Biochemist: The target is a DUF6894 domain-containing protein from Bosea, possibly just one domain of it: MPKYRFMTDDGDTLDLNPDWLDFPDDKAAIREAQRALADMARDSLPDGPHRVMRVVVEVVGGGVVYQASLEFNGEASSDMRAKANAGFAHGNGKLT

The starting binder is a nanobody, numbered sequentially along its chain: EVQLVESGGGLVQAGGSLRLSCVASGIIIDNDVLAWYRQPPGNERDWVATIKRDKLQYADSVKGRFTVSRDNAKNTLYLQMNSLEPEDTATYYCWDFDRLIWGQGTLVTVSS

The two are predicted to dock like this:
């Protein structure tokens, strides 16, 4: 099996020394990387204005084959109230 | 154009020291996560050391012998290698994790 490693930064903890893991192909490793990003977001998003979570996938003999990131931007209620008083709506409109 | 260029490699006897430099051009590296990797002949690139802001991390095999540092005024990443062993023989690469840029490598050969 090809060997892959998953270098990660969840915004607090950096792991650039992961073990090599066996996956049948790039698609399987990429799927695992995407799941790892989702898990980081689920487990690690603190209250805070900004966080970037990142995964980089490397294959033995092939270098980097995939990278992905999630970026979190949060805005405190006091800032939102100030924008509403000035006539601004929330930027992305996703307050459902 | 953006590039990282390593220098300072060479031939050294076991027990000796070398200082590697990685000069960045076209980018400012002072807030980036930077790392040193090494590729022994016939093997994959192995992680050596990382600098993220004030945090330094080292592979167990180099702890106490190698020191990573950054000089922001010179836009340069360094690796001080002391007490070198034949097992340290490799091509050494610097890597910017945030930008996914590798340097071209500098060869270090440690003879017994």
């Amino acid at each position: 099996m090809p060997k892959y490693r998953f270098m990660t930064d969840d915004g607090d903890t950096l792991d650039l020394n992961p073990d090599w893991l066996d996956f049948p192909d790039d698609k399987a490793a990429i799927r695992e990387a995407q799941r790892a990003l989702a898990d980081m977001a689920r487990d690690s998003l603190p209250d805070g204005p900004h966080r970037v979570m990142r995964v980089v996938v490397e294959v033995v003999g092939g270098g980097v084959v995939y990278q992905a990131s999630l970026e979190f931007n949060g805005e405190a209620s006091s800032d939102m109230r100030a924008k509403a008083n000035a006539g601004f709506a929330h930027g992305n409109g996703k307050l459902t | 154009e953006v590039q990282l260029v390593e220098s300072g490699g060479g031939l050294v006897q076991a027990g000796g020291s070398l200082r590697l430099s990685c000069v960045a051009s076209g980018i400012i590296i002072d807030n980036d996560v930077l790392a040193w990797y090494r590729q022994p002949p016939g093997n994959e690139r192995d992680w050596v050391a990382t600098i993220k802001r004030d945090k330094l991390q080292y592979a167990d095999s180099v702890k106490g012998r190698f020191t990573v540092s950054r000089d922001n005024a010179k836009n340069t990443l360094y690796l001080q290698m002391n007490s070198l062993e034949p097992e340290d023989t490799a091509t050494y690469y610097c890597w910017d994790f945030d930008r996914l840029i590798w340097g071209q490598g500098t060869l270090v050969t440690v003879s017994s």

How does it sit?

Structural biologist: Every structure and binding outcome here is computed rather than measured. The nanobody's CDR3 lies against the target's strands, with W95, F97 and L100 covering a patch that includes target M7, V56 and Q67. Binder K52 and D98 form salt bridges with target D9 and R54, respectively. Framework residues Y37, E44, R45 and W47 also make contact, mostly with target loops.

Biochemist: Does the first trial, A35L in CDR1, damage binding?

Structural biologist: It does; predicted binding suffers. The alanine only grazes target L16, and with leucine no reliable pose emerges. The larger side chain may not fit.

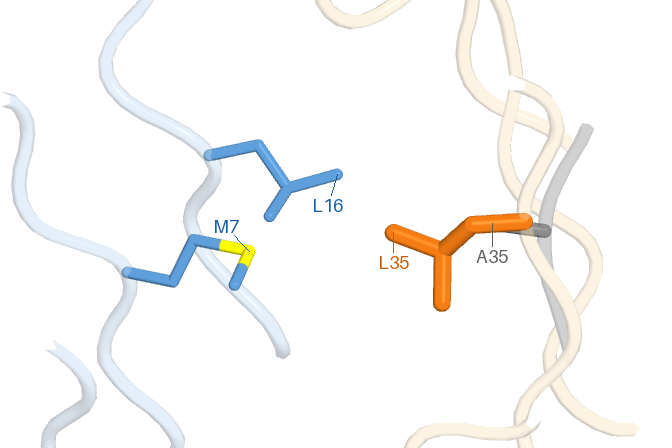
Binder A35L near target M7 and L16, with the old side chain gray, the new one orange and target residues blue. The close-ups each come from a single predicted structure, whose polar contacts are dashed; the description keeps to bonds found in a majority of the models.

Biochemist: Up, down or flat for F97V in CDR3?

Structural biologist: Down, in the prediction. The ring rests on target D9, L14, L16, R54 and V56, whereas the valine variant cannot be placed with confidence. Valine is probably too small to span that patch.

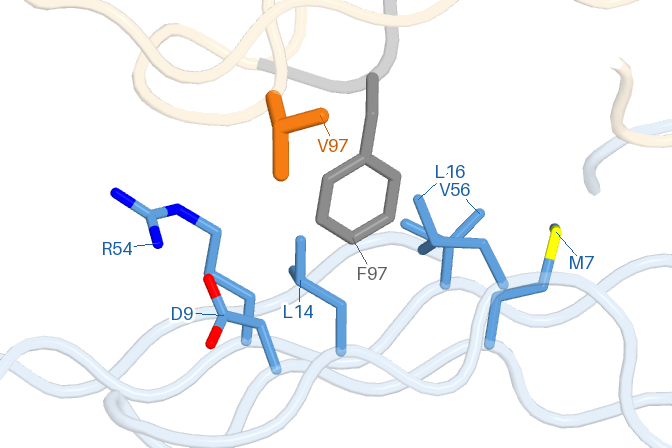
F97V with target M7, D9, L14, L16, R54 and V56.

Biochemist: How does D98S, next door, rank against the starting design?

Structural biologist: About level in predicted binding. Serine keeps the backbone hydrogen bond to target R54 but loses the salt bridge, and binder W95 leaves target L16. That charge pair seems dispensable.

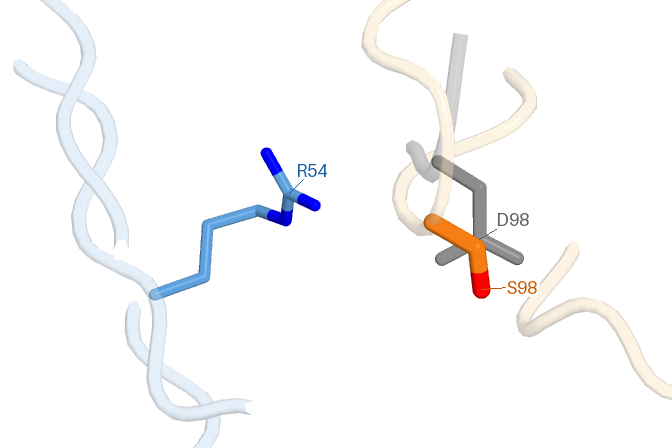
D98S beside target R54.

Biochemist: With K52Y, Q57M, F97I and D98Y together, does binding drop?

Structural biologist: Yes, it is predicted to drop sharply, with no dependable pose. The mutations remove the charges that pair with target D9 and R54, the central ring, and a glutamine skimming target L14. No single one can take the blame.

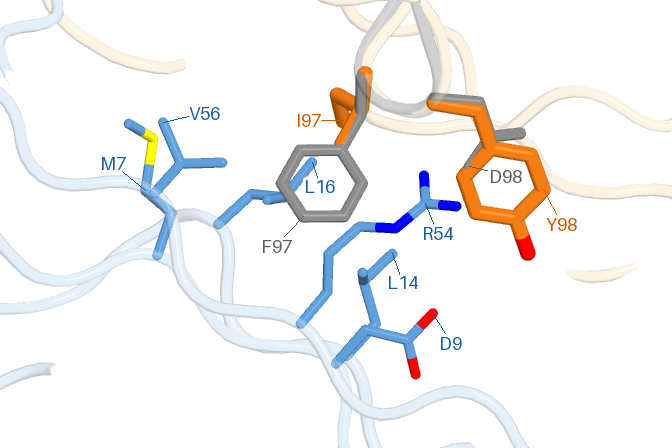
F97I and D98Y, laid onto the earlier design's pose, with target M7, D9, L14, L16, R54 and V56.

Biochemist: Is Q57W alone, in CDR2, likely to make the binder stickier?

Structural biologist: No, it is expected to be less sticky. Glutamine's light touch on target L14 gives way to an uncertain pose. A bulky ring may suit this edge poorly.

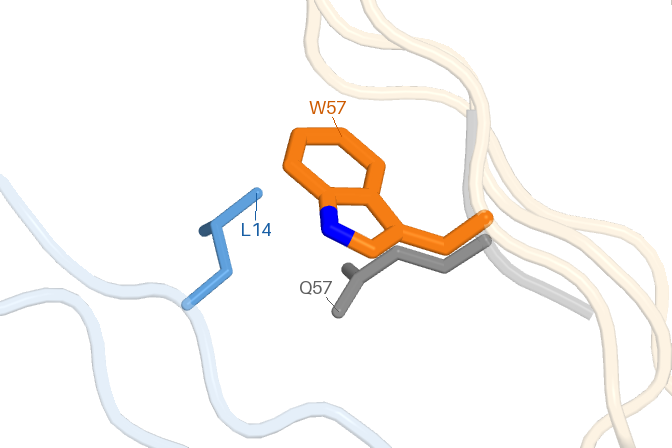
Q57W near target L14.

Biochemist: Does A35G harm binding?

Structural biologist: It does, by prediction, and the complex has no clear arrangement. Glycine removes the methyl near target L16 and may loosen the backbone. Since leucine also fares badly, this position may need a compact side chain.

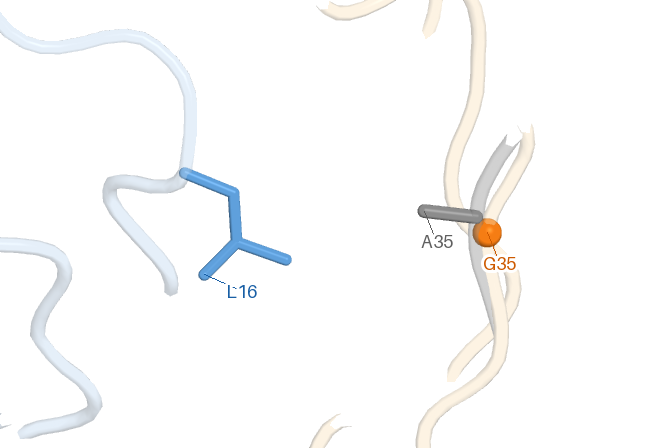
A35G near target L16.

Biochemist: Which way does L100I, in CDR3, move binding?

Structural biologist: Up, as modelled, making it the current lead. Isoleucine keeps target V56 and trades Q67 for V64, so its branching may suit that greasy pair. Binder F97 shifts from target L14 to M7, W95 leaves target L16, and D98 loses its salt bridge.

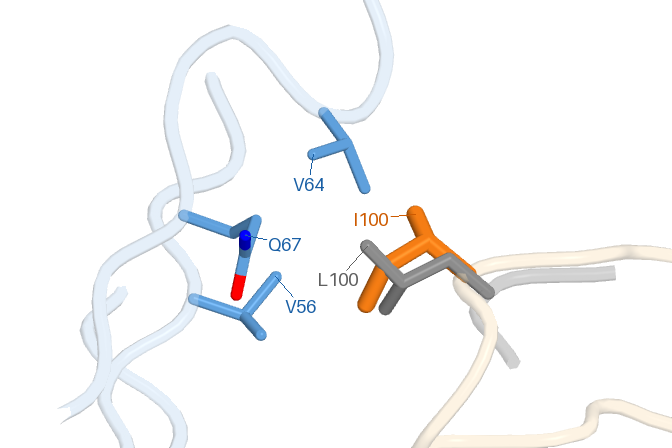
L100I with target V56, V64 and Q67.

Biochemist: Where does D98P rank against the current lead?

Structural biologist: Far below it in predicted binding, without a trustworthy pose. The aspartate now only brushes target R54, so I suspect the backbone: proline lacks an amide hydrogen and could distort the loop beside binder F97.

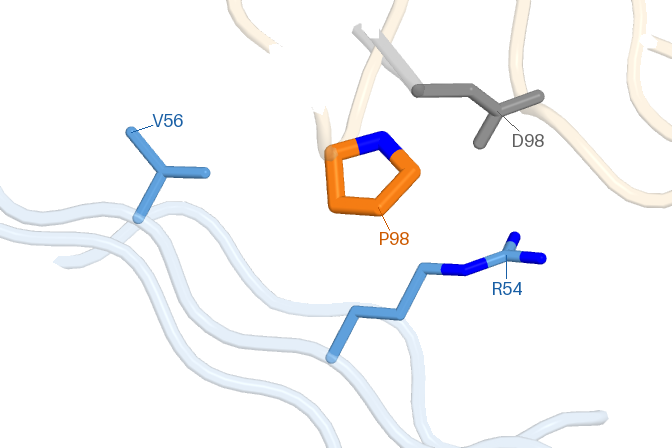
D98P near target R54 and V56.

Biochemist: Does binding fall with K55N, Q57T, F97Y and I100F combined?

Structural biologist: Yes, the prediction falls steeply and the pose is unresolved. Binder K55 and Q57 have only glancing contact with target D12 and L14, while F97 and I100 pack against the strands. An added hydroxyl and a new ring could crowd that surface, but the effects cannot be separated.

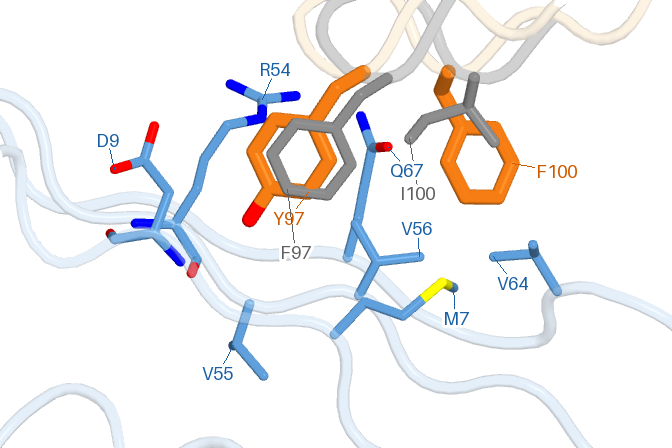
F97Y and I100F with target M7, D9, R54, V55, V56, V64 and Q67.

Biochemist: Would V33A, T50G, K52L and F97D together make it stickier?

Structural biologist: No, it is expected to be much less sticky, with no convincing pose. The mutations trim side chains that cover target L14 and L16, remove the charge paired with target D9, and put an acid on a largely greasy patch. Any of these could contribute.

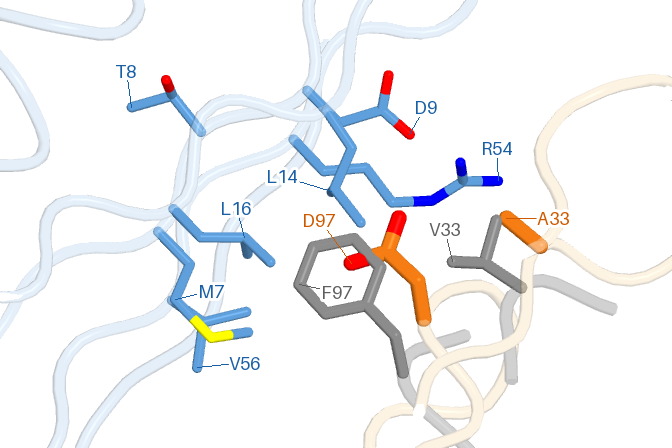
F97D and V33A with target M7, T8, D9, L14, L16, R54 and V56.

Biochemist: Does V33I, in CDR1, damage binding?

Structural biologist: It doesn't; predicted binding is stable, and the current lead stays. Both side chains rest on target L14. Binder D98 regains its salt bridge and I100 reaches target Q67, while W95 leaves target V56, for no net benefit.

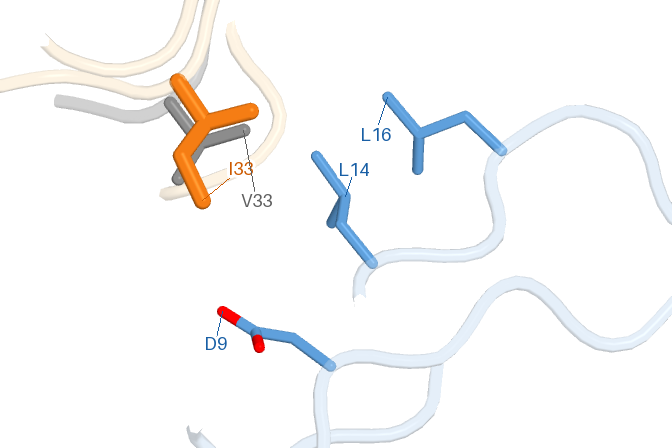
V33I with target D9, L14 and L16.

Biochemist: Up, down or flat for K52H in CDR2?

Structural biologist: Down, as computed. Histidine still touches target L14 but loses the salt bridge to D9, probably because it is shorter and mostly uncharged. Binder E44 and W47 also lose packing against target W20 and L16, respectively.

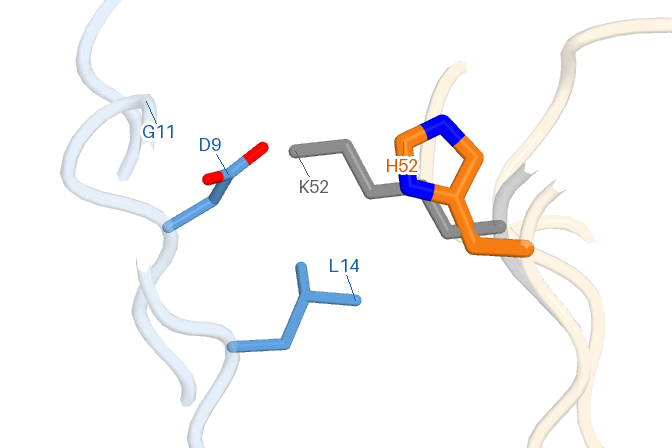
K52H with target D9, G11 and L14.

Biochemist: How does K52Y alone rank?

Structural biologist: Below the current lead in the prediction. Again target L14 stays covered and D9 loses its partner. Binder W47 and T50 leave target L16, and E44 loses its hydrogen bond to the target backbone at G61. A ring apparently cannot replace the positive charge.

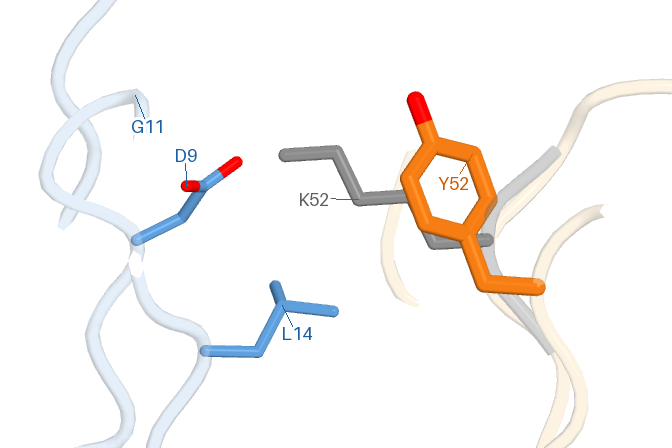
K52Y with target D9, G11 and L14.

Biochemist: Does binding drop with A35P, K52R, D98E and I100T?

Structural biologist: No, predicted binding climbs, and this becomes the current lead. The compact proline sits against target L16, which alanine only grazes. Arginine preserves the D9 salt bridge and L14 contact, glutamate leans on target R54, and threonine keeps V56 and V64 while adding Q67. Binder F97 also reaches target T8. The credit belongs to the set.

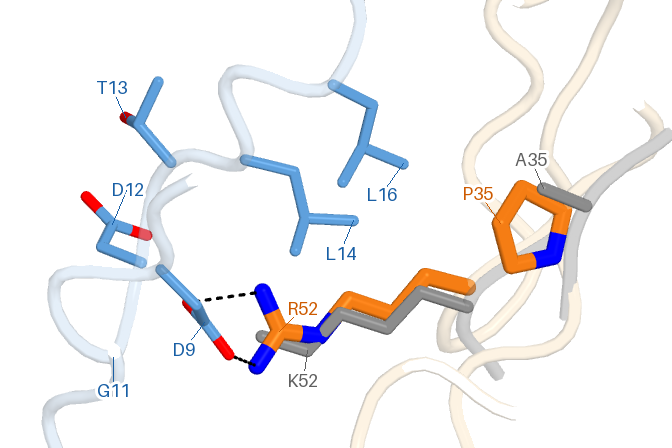
K52R and A35P with target D9, G11, D12, T13, L14 and L16.

Biochemist: Is E98W likely to make it stickier?

Structural biologist: No, less sticky by prediction. Tryptophan keeps target R54 and adds target V52, and binder residues 97, 98 and 100 gain hydrogen bonds, although T50 leaves target L16. The contacts don't readily explain the decline.

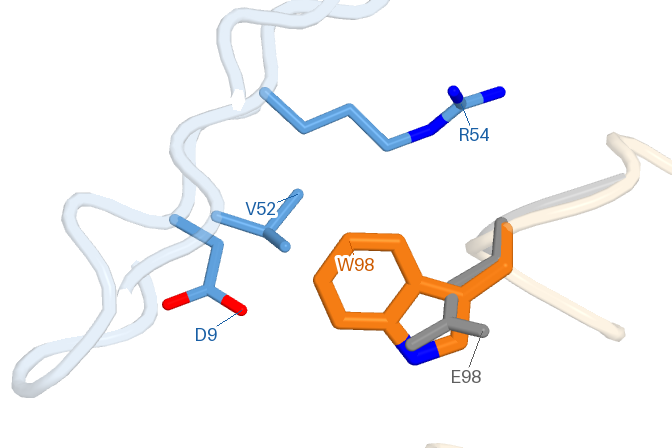
E98W with target D9, V52 and R54.

Biochemist: Does Q57F hurt binding?

Structural biologist: It does; modelled binding weakens. The faint contact with target L14 disappears, and the ring finds no lasting partner. Binder R52 gains a hydrogen bond to the backbone of target D12, but binder E44 approaches target E58, where like charges may repel.

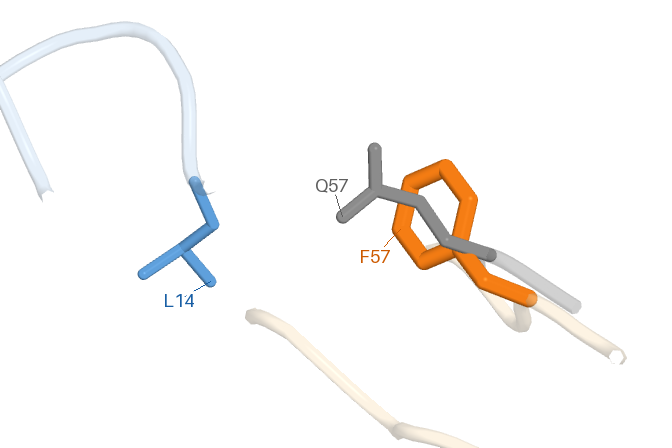
Q57F near target L14.

Biochemist: Up, down or flat for R99S in CDR3?

Structural biologist: Up in the prediction, so it becomes the current lead. Arginine and serine both merely skim target Q67, so the contacts leave the gain unexplained.

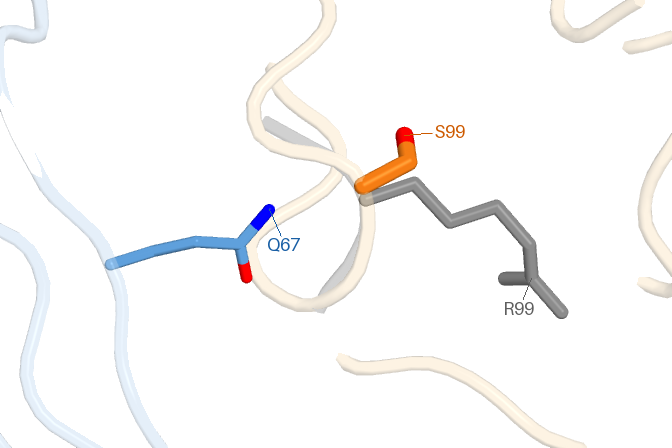
R99S near target Q67.

Biochemist: And where does F97I rank on that background?

Structural biologist: Below the current lead, as computed. Phenylalanine covers target M7, T8, D9, L16, R54 and V56, while isoleucine only brushes D9, L16, V56 and Q67. A new salt bridge between binder E98 and target R54 doesn't compensate. As with valine, the missing ring is the likely cause.

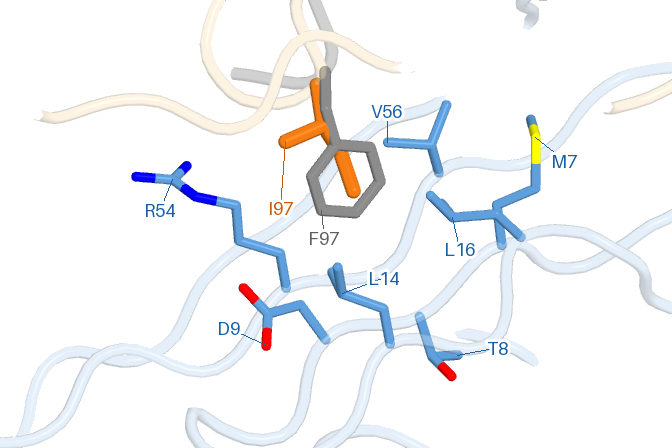
F97I with target M7, T8, D9, L14, L16, R54 and V56.

Biochemist: Which design comes out best overall?

Structural biologist: The one carrying A35P, K52R, D98E, R99S and L100T, the last by way of isoleucine. Its predicted binding is far better than the start's, with moderate confidence in the interface.

Its sequence is: EVQLVESGGGLVQAGGSLRLSCVASGIIIDNDVLPWYRQPPGNERDWVATIRRDKLQYADSVKGRFTVSRDNAKNTLYLQMNSLEPEDTATYYCWDFESTIWGQGTLVTVSS

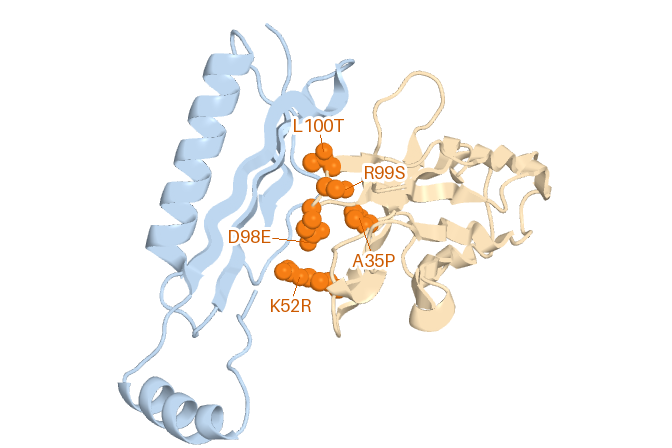
The final complex, with the target pale blue, the binder pale orange and side chains that differ from the start as orange spheres.

Biochemist: So what does this target want from a binder?

Structural biologist: The predictions favor phenylalanine at binder position 97, spread over the patch around target M7, L16 and V56, with W95 alongside. They favor a long, positive side chain at 52 for target D9, and a beta-branched one at 100 for target V56 and V64. Valine or isoleucine at 33 covers target L14, while a compact residue at 35 and T50 meet target L16. Serine is preferred to arginine at 99. Framework Y37, E44, R45 and W47 remain in contact, though no trial tests them.

The predictions argue against shrinking F97, rings at 52 or 57, leucine or glycine at 35, and proline or tryptophan at 98, where a salt bridge to target R54 appears optional.